User: The target is the 14 kDa phosphohistidine phosphatase, and the binder is a 64-residue minibinder.

Target sequence: MLSLSALGRALCSSSRAWVMAAGGQLSSVPEVELDPDGTFKYILVRVQRGTDEHRDIVRGTADAEFHNHIFEKVNPEMEKLGFVCKCLGGGKIEHNSKDKKIRVFGLSTGYGKADHSVTVEILKRTYKDYEISWSDDKK

Starting binder: SEEDEEEDAMELMYVLARGYRRDGVSRDALIRYFRSYLRRNVDDPRRSRRYVRMFRELLDEQSQ

The two are predicted to dock like this:
């Protein structure tokens, strides 16, 4: 993806040039990071640079007491790579790795309800032999 | 339940506090917004006042 035109645009300013050169690739950002088992909070995050390059990612862990704590972990990592993050909402995930089942539900009062159908499509790319479902229910 | 109520209020507090820290949203505007949420979702005035105090303290931590 890095081309000669990208190199040419970087020649204008030393401080802007090093920031752009330090940027990462969206393809290197894992689409999914979840705990392997349990019922825990999750967020759907849009990771982007500019208006034409983005990736939506799923992050969930029982270590987070509140949805914001997940975002505060994810956001600095993405900023180091040169991306901007927007939380598209949250909810909960029930993950049973023994039965190969994932259930996506609920909401975050602060971030709102994620579009769980989007979350499920993302999860299917990682968990190919799983039964994955969603609902708008709180539980 | 009262535990669910408090959890919901705290979820909102942290998101609003991030807005204050990162986006420069007015402290007073955030407190007014939070009070509006509490009027709709918390029916006990004592608990509502406690949540506002917690939020003010959280915002003060962000401005230090």
């Amino acid at each position: 993806m890095l081309s000669l035109s990208a190199l040419g645009r970087a020649l204008c300013s030393s401080s802007r040039a090093w920031v752009m050169a330090a940027g990462g690739q969206l393809s290197s950002v894992p689409e999914v990071e979840l705990d392997p088992d349990g019922t825990f909070k999750y967020i759907l995050v849009r990771v982007q640079r500019g208006t034409d390059e983005h990736r939506d990612i799923v992050r969930g862990t029982a270590d987070a007491e509140f949805h914001n704590h997940i975002f505060e972990k994810v956001n600095p990592e993405m900023e180091k790579l040169g991306f901007v993050c927007k939380c598209l909402g949250g909810g909960k995930i029930e993950h049973n790795s023994k039965d190969k089942k994932i259930r996506v539900f609920g909401l975050s009062t602060g971030y709102g309800k994620a579009d769980h159908s989007v979350t499920v499509e993302i999860l299917k790319r990682t968990y190919k032999d799983y039964e994955i479902s969603w609902s708008d229910d709180k539980k | 339940s009262e535990e669910d109520e408090e959890e919901d209020a705290m979820e909102l507090m942290y998101v609003l506090a991030r807005g204050y820290r990162r986006d420069g949203v007015s402290r007073d505007a955030l407190i007014r917004y939070f009070r509006s949420y509490l009027r709709r979702n918390v029916d006990d005035p004592r608990r509502s006042r406690r949540y506002v105090r917690m939020f003010r303290e959280l915002l003060d931590e962000q401005s230090q």

What is the site like?

Reply: It combines a helical stretch of the target, from H67 to E79, with the adjoining loop residues E65 and F66, the strand residue K41 and a loop running from S108 to Y111. The starting binder cannot be placed on the target with confidence. All structures and binding effects discussed here are computed, not measured.

User: What does L12M do, in the binder's first helix?

Reply: With the placement unsettled, L12 has no known partners. The variant is less likely to bind, by the model, though both poses are uncertain and offer no explanation. The starting design remains the reference, meaning the best so far, on which each mutation is made.

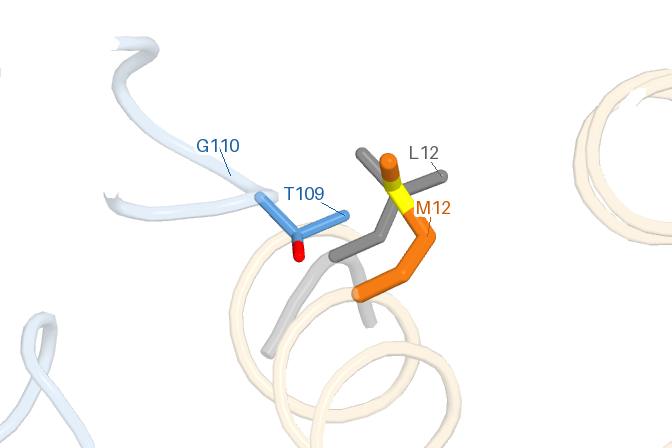
L12M is shown near target T109 and G110, with the old side chain gray, the new one orange and target residues blue. Throughout, dashed lines are the polar contacts of just the one model drawn; the text goes by what most predictions agree on, which may be fewer bonds.

User: And E11F, next door?

Reply: Binder E11 has no dependable contacts either. The mutation is predicted to impair binding, again without a trustworthy pose to say why.

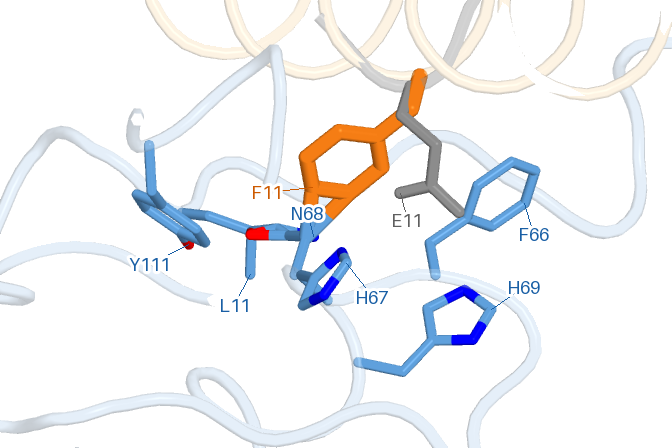
E11F is shown with target residues including F66, H67 and Y111, the old binder laid onto the new pose.

User: What about reversing a charge with E7K?

Reply: What binder E7 touches is unknown. Lysine is computed to be unfavorable, and the binder's position stays in doubt.

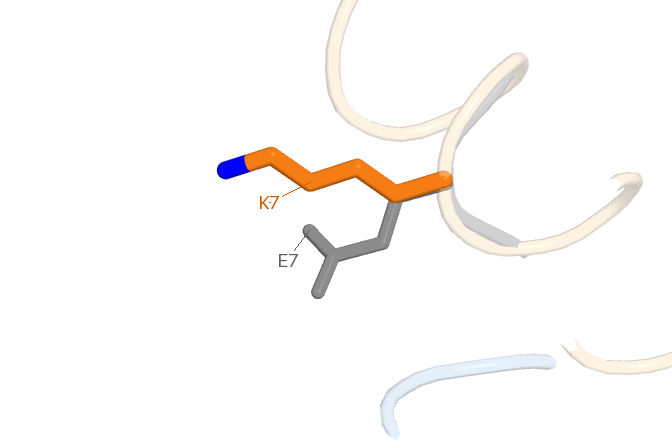
E7K is shown with the old binder laid onto the new pose and no target residue close enough to draw.

User: And removing a charge with D8N?

Reply: Binder D8 likewise has no assignable partner. Its replacement is expected to reduce affinity, but the placement is too uncertain to suggest a cause.

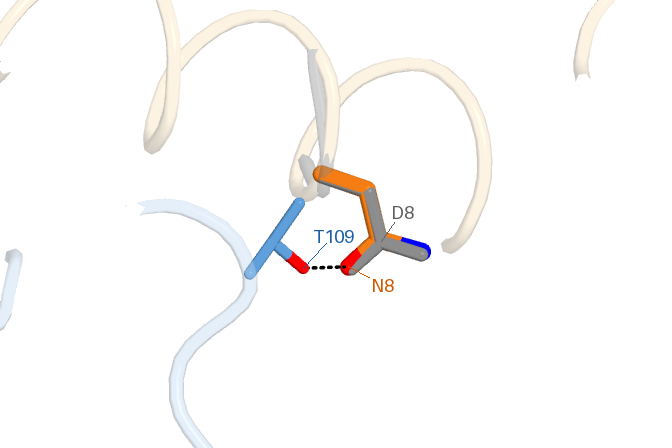
D8N is shown near target T109, the old binder laid onto the new pose.

User: How does E7H fare?

Reply: It replaces the same unplaced glutamate as E7K, and is predicted to improve binding. The binder now takes a defined position. Its H7 hydrogen-bonds to target K41 and the backbone of E65, and rests against both residues and F66. A ring that offers polar atoms and a flat surface plausibly suits this mixed patch. This variant becomes the reference.

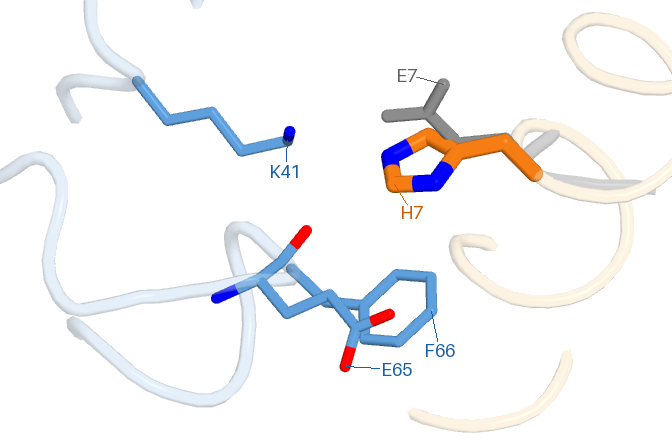
E7H is shown with target K41, E65 and F66.

User: What happens with D8S?

Reply: In the reference, binder D8 lies against target T109. Serine makes the design far less likely to bind, by the model, and the defined pose is lost. Aspartate's charge or reach may matter, although that contact alone hardly explains so large an effect.

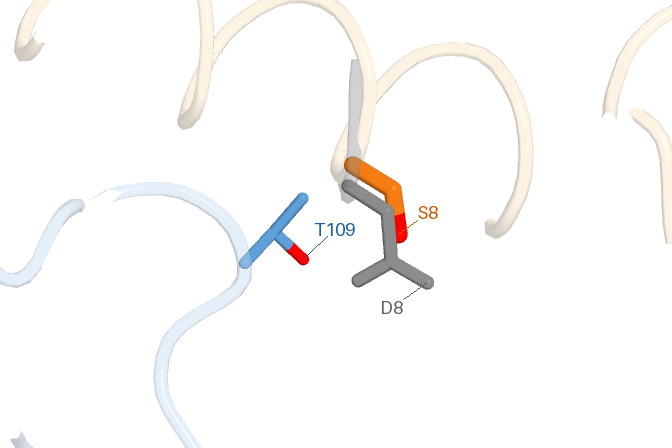
D8S is shown beside target T109.

User: Farther along the first helix, what about R18E?

Reply: Binder R18 leans on target F71 and E72, forming a salt bridge with the latter. The reversal is predicted to boost binding greatly, and joins H7 in the reference. E18 keeps the contact with F71 and hydrogen-bonds to target N68 and Y111. Those bonds may help, or the long, positive arginine may simply fit poorly here. A modelled salt bridge does not guarantee that a residue is worth keeping.

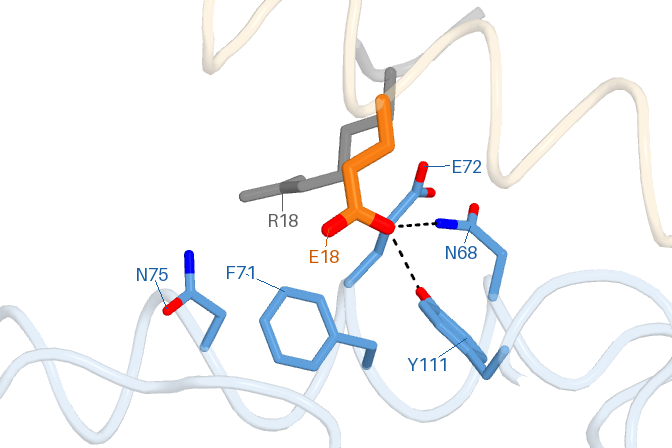
R18E is shown with target N68, F71, E72, N75 and Y111.

User: What does L12F do?

Reply: Binder L12 only grazes target T109 and G110. Phenylalanine is computed to be strongly unfavorable, even though it sits more fully against both. The contacts do not explain this. Since methionine also fares worse in the starting design, leucine's particular shape may suit the position.

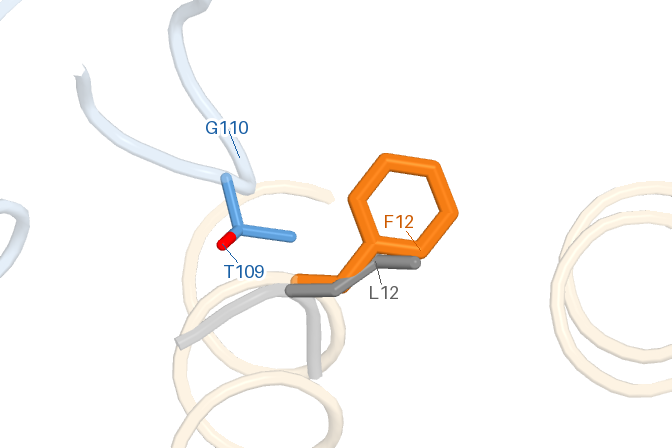
L12F is shown with target T109 and G110.

User: And V15I?

Reply: Binder V15 nestles against target G110 and Y111. Isoleucine is expected to reduce affinity sharply, and the binder can no longer be placed reliably. Perhaps the extra carbon, on a branched side chain with few comfortable orientations in a helix, is hard to accommodate against this loop.

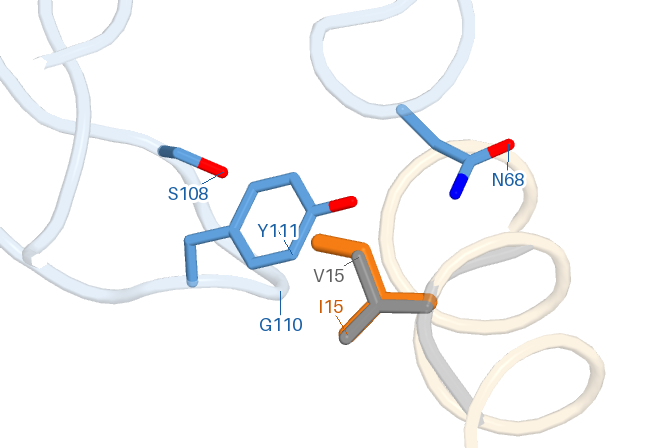
V15I is shown with target N68, S108, G110 and Y111, the variant laid onto the earlier design's pose.

User: What about shortening a side chain with E11D?

Reply: Binder E11 contacts target F66 and H67, hydrogen-bonding to both the side chain and backbone of H67. Aspartate is expected to enhance affinity, so the reference now carries H7, D11 and E18. D11 retains the bonds to H67 and adds others to target S108 and the backbone of T109 and G110. Binder L12 also settles against T109 and G110. The shorter side chain probably lets the helix approach this loop while its carboxylate links two parts of the site.

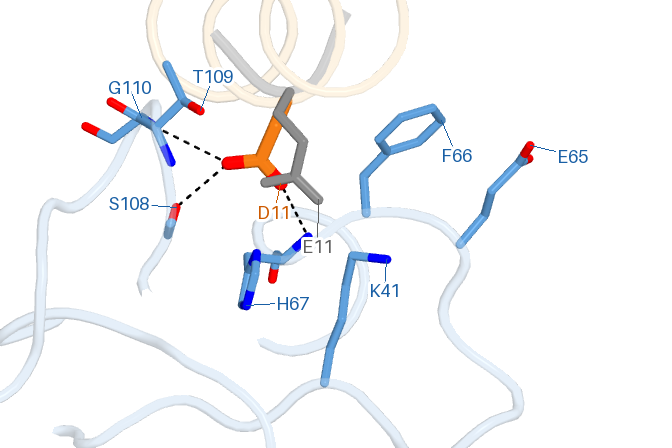
E11D is shown with target residues including F66, H67, S108, T109 and G110.

User: And the opposite swap near the binder's N terminus, D4E?

Reply: Binder D4 has no consistent contact with the target. Predicted binding is about the same, and the reference stands. E4 brushes target K138, and binder D8 gains a salt bridge to that lysine. K138 lies near the end of the target chain, where mobility and exposure to water may make such pairings worth little.

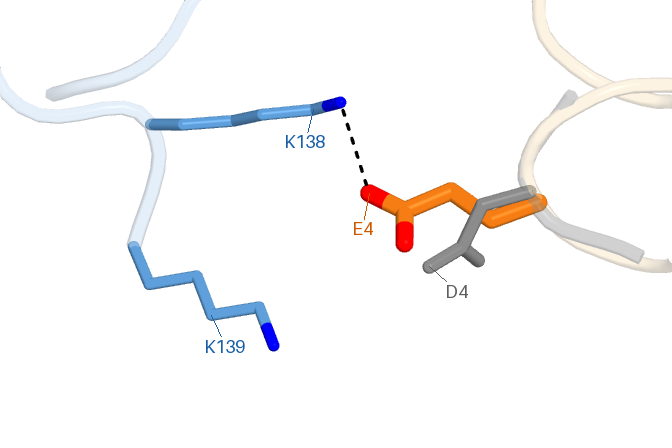
D4E is shown with target K138 and K139.

User: What does E18S do?

Reply: Binder E18 hydrogen-bonds to target N68 and Y111 and touches F71, but sits near the like charge of E72. Serine leaves expected affinity essentially unchanged, so E18 stays. S18 gives up those contacts for a hydrogen bond to E72, and relief from repulsion may offset the loss. This also suggests that the predicted gain from R18E owes much to removing arginine.

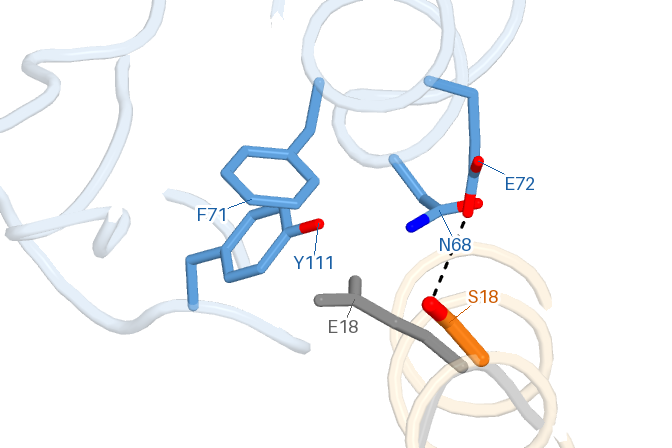
E18S is shown with target N68, F71, E72 and Y111.

User: How about S48R, in the binder's third helix?

Reply: S48 makes no lasting contact with the target. The mutation is computed to be neutral and is not kept. Arginine finds no partner either, presumably because the position lies outside the interface.

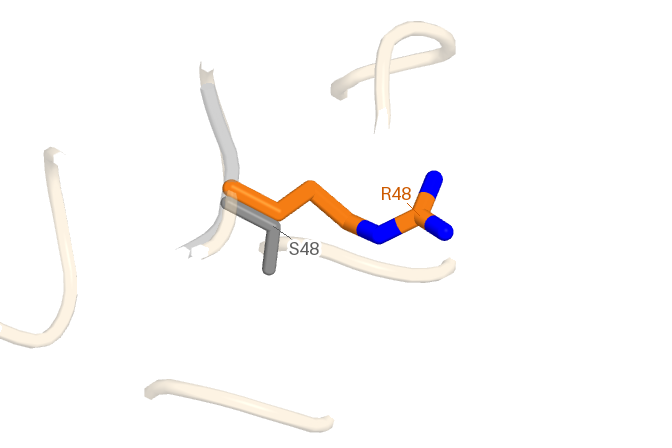
S48R is shown with no target residue close enough to draw.

User: What happens with D11N?

Reply: Binder D11 hydrogen-bonds to target H67 and S108 and to the backbone of H67, T109 and G110. Asparagine is predicted to diminish binding severely, and no reliable pose remains. It is nearly the same size, but lacks the charge and replaces an accepting oxygen with a donor group. Backbone NH groups need acceptors, so the likely requirement here is a full carboxylate.

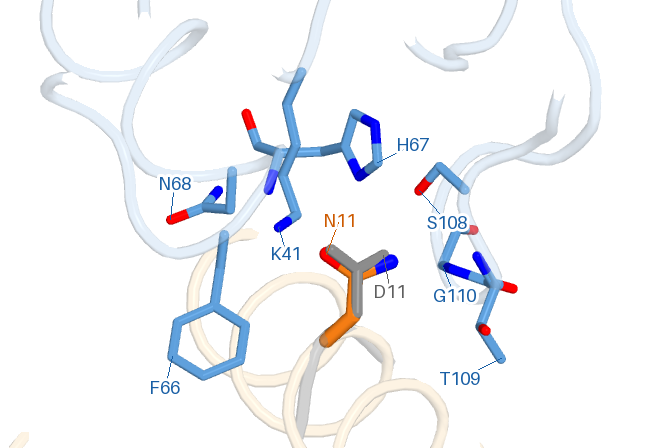
D11N is shown with target residues including H67, S108, T109 and G110, the variant laid onto the earlier design's pose.

User: And Y14E?

Reply: Binder Y14 lies against target F66 and N68. By the model, this variant is much less likely to bind, and its placement becomes uncertain. Tyrosine's ring probably covers the nonpolar surface of F66 in a way that a smaller, charged glutamate cannot.

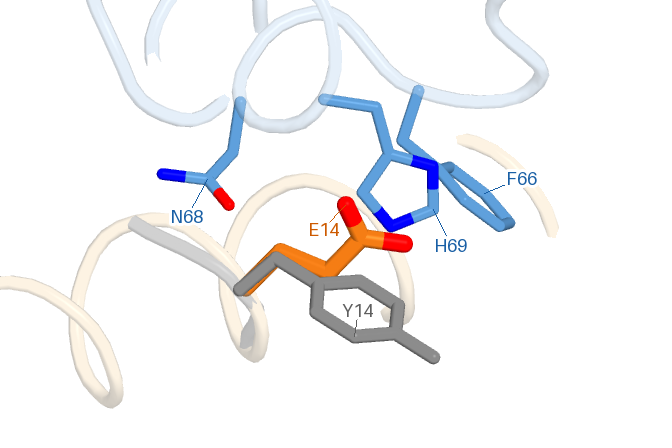
Y14E is shown with target F66, N68 and H69, the variant laid onto the earlier design's pose.

User: What about R46A?

Reply: Binder R46, in the third helix, has no regular partner on the target. The variant is about as likely to bind as the reference, by the model, and is not carried forward. Alanine has no partner either. The salt bridge from binder D8 to target K138 appears again, still without evident benefit.

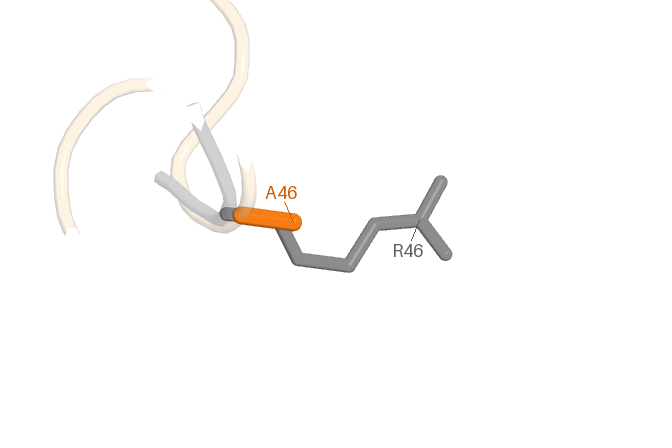
R46A is shown with no target residue within drawing distance.

User: How does D8N fare in the present reference?

Reply: Here binder D8 has only a glancing contact with target T109. The mutation is predicted to impair binding, as in the starting design. N8 touches T109 just as lightly, so the contacts give no reason. Serine and asparagine both remove a negative charge, which suggests that the charge itself is useful.

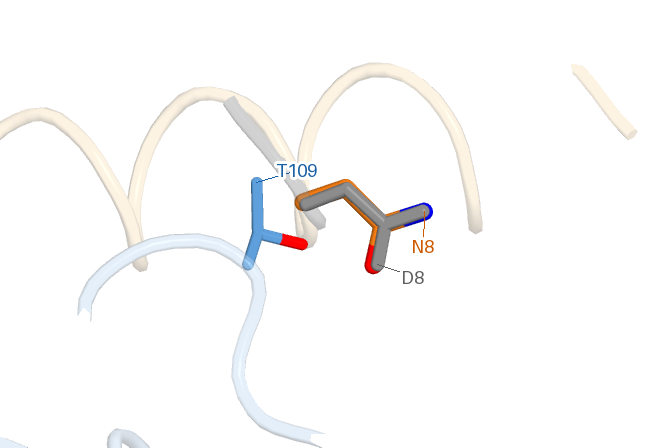
D8N is shown beside target T109.

User: What does V15Y do?

Reply: Binder V15 still rests against target G110 and Y111. Tyrosine is computed to be unfavorable. It keeps both partners, but its neighbors shift: binder D11 loses its hydrogen bond to the G110 backbone, and L12 loses touch with G110. New contacts from binder D8 to target T109 and from binder D11 to target F66, plus a hydrogen bond from the L12 backbone to T109, apparently do not compensate. Together with V15I, this suggests that side chains larger than valine disturb the fit against the loop.

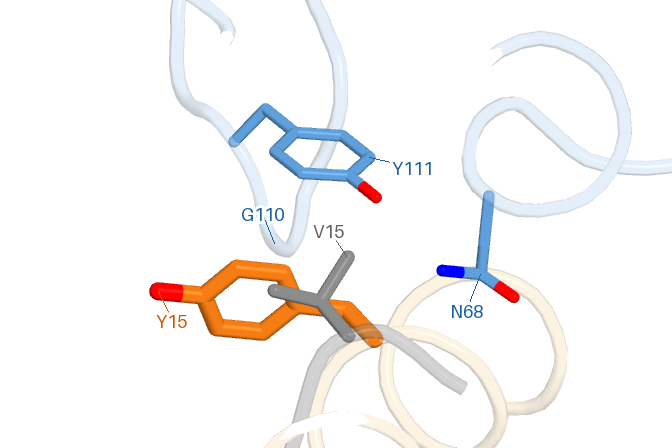
V15Y is shown with target N68, G110 and Y111.

User: And H7D?

Reply: Binder H7 lies against target K41, E65 and F66, hydrogen-bonding to K41 and the E65 backbone. Expected affinity hardly changes, so histidine stays. D7 forms a salt bridge with K41, and binder D8 forms one with target K138, which may make up for the ring's lost contacts. Histidine thus seems replaceable, at least once D11 and E18 are present.

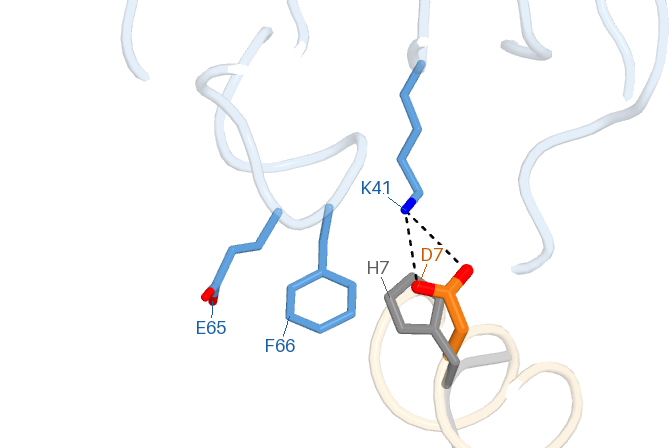
H7D is shown with target K41, E65 and F66.

User: Which design is best overall?

Reply: The one carrying E7H, E11D and R18E. By the model, it is far more likely to bind than the starting design, and its interface is predicted with confidence.

Final binder: SEEDEEHDAMDLMYVLAEGYRRDGVSRDALIRYFRSYLRRNVDDPRRSRRYVRMFRELLDEQSQ

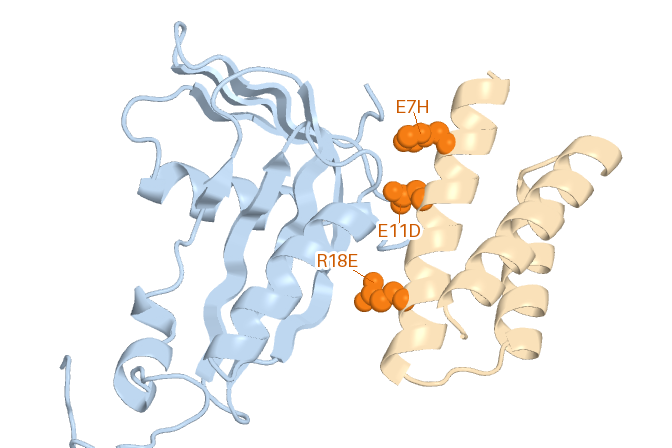
The whole final complex is shown with the target pale blue, the binder pale orange and the side chains that differ from the start as orange spheres.

User: What does this target want from a binder?

Reply: The predictions favor an interface carried by the binder's first helix and centered on aspartate at position 11, whose short carboxylate links target H67 to the loop from S108 to G110. Around it, they favor leucine at 12 and compact valine at 15 against the target's T109 to Y111 stretch, tyrosine at 14 against target F66 and N68, and aspartate at 8.

Two positions allow some choice. Position 7 takes histidine or aspartate as a partner for target K41, and position 18 takes glutamate or serine. In the final model, binder R21 and R22 also form salt bridges with target E72 and E79 respectively, binder M10 meets target F66, and binder Y37 meets target T109, though no variant tests their importance.

The predictions argue against removing the charge at 8 or 11, enlarging 15, and placing phenylalanine or methionine at 12, glutamate at 14 or arginine at 18. Lysine at 7 also looks unfavorable, on less certain evidence. The mutations at 4, 46 and 48, away from the heart of the interface, make little predicted difference.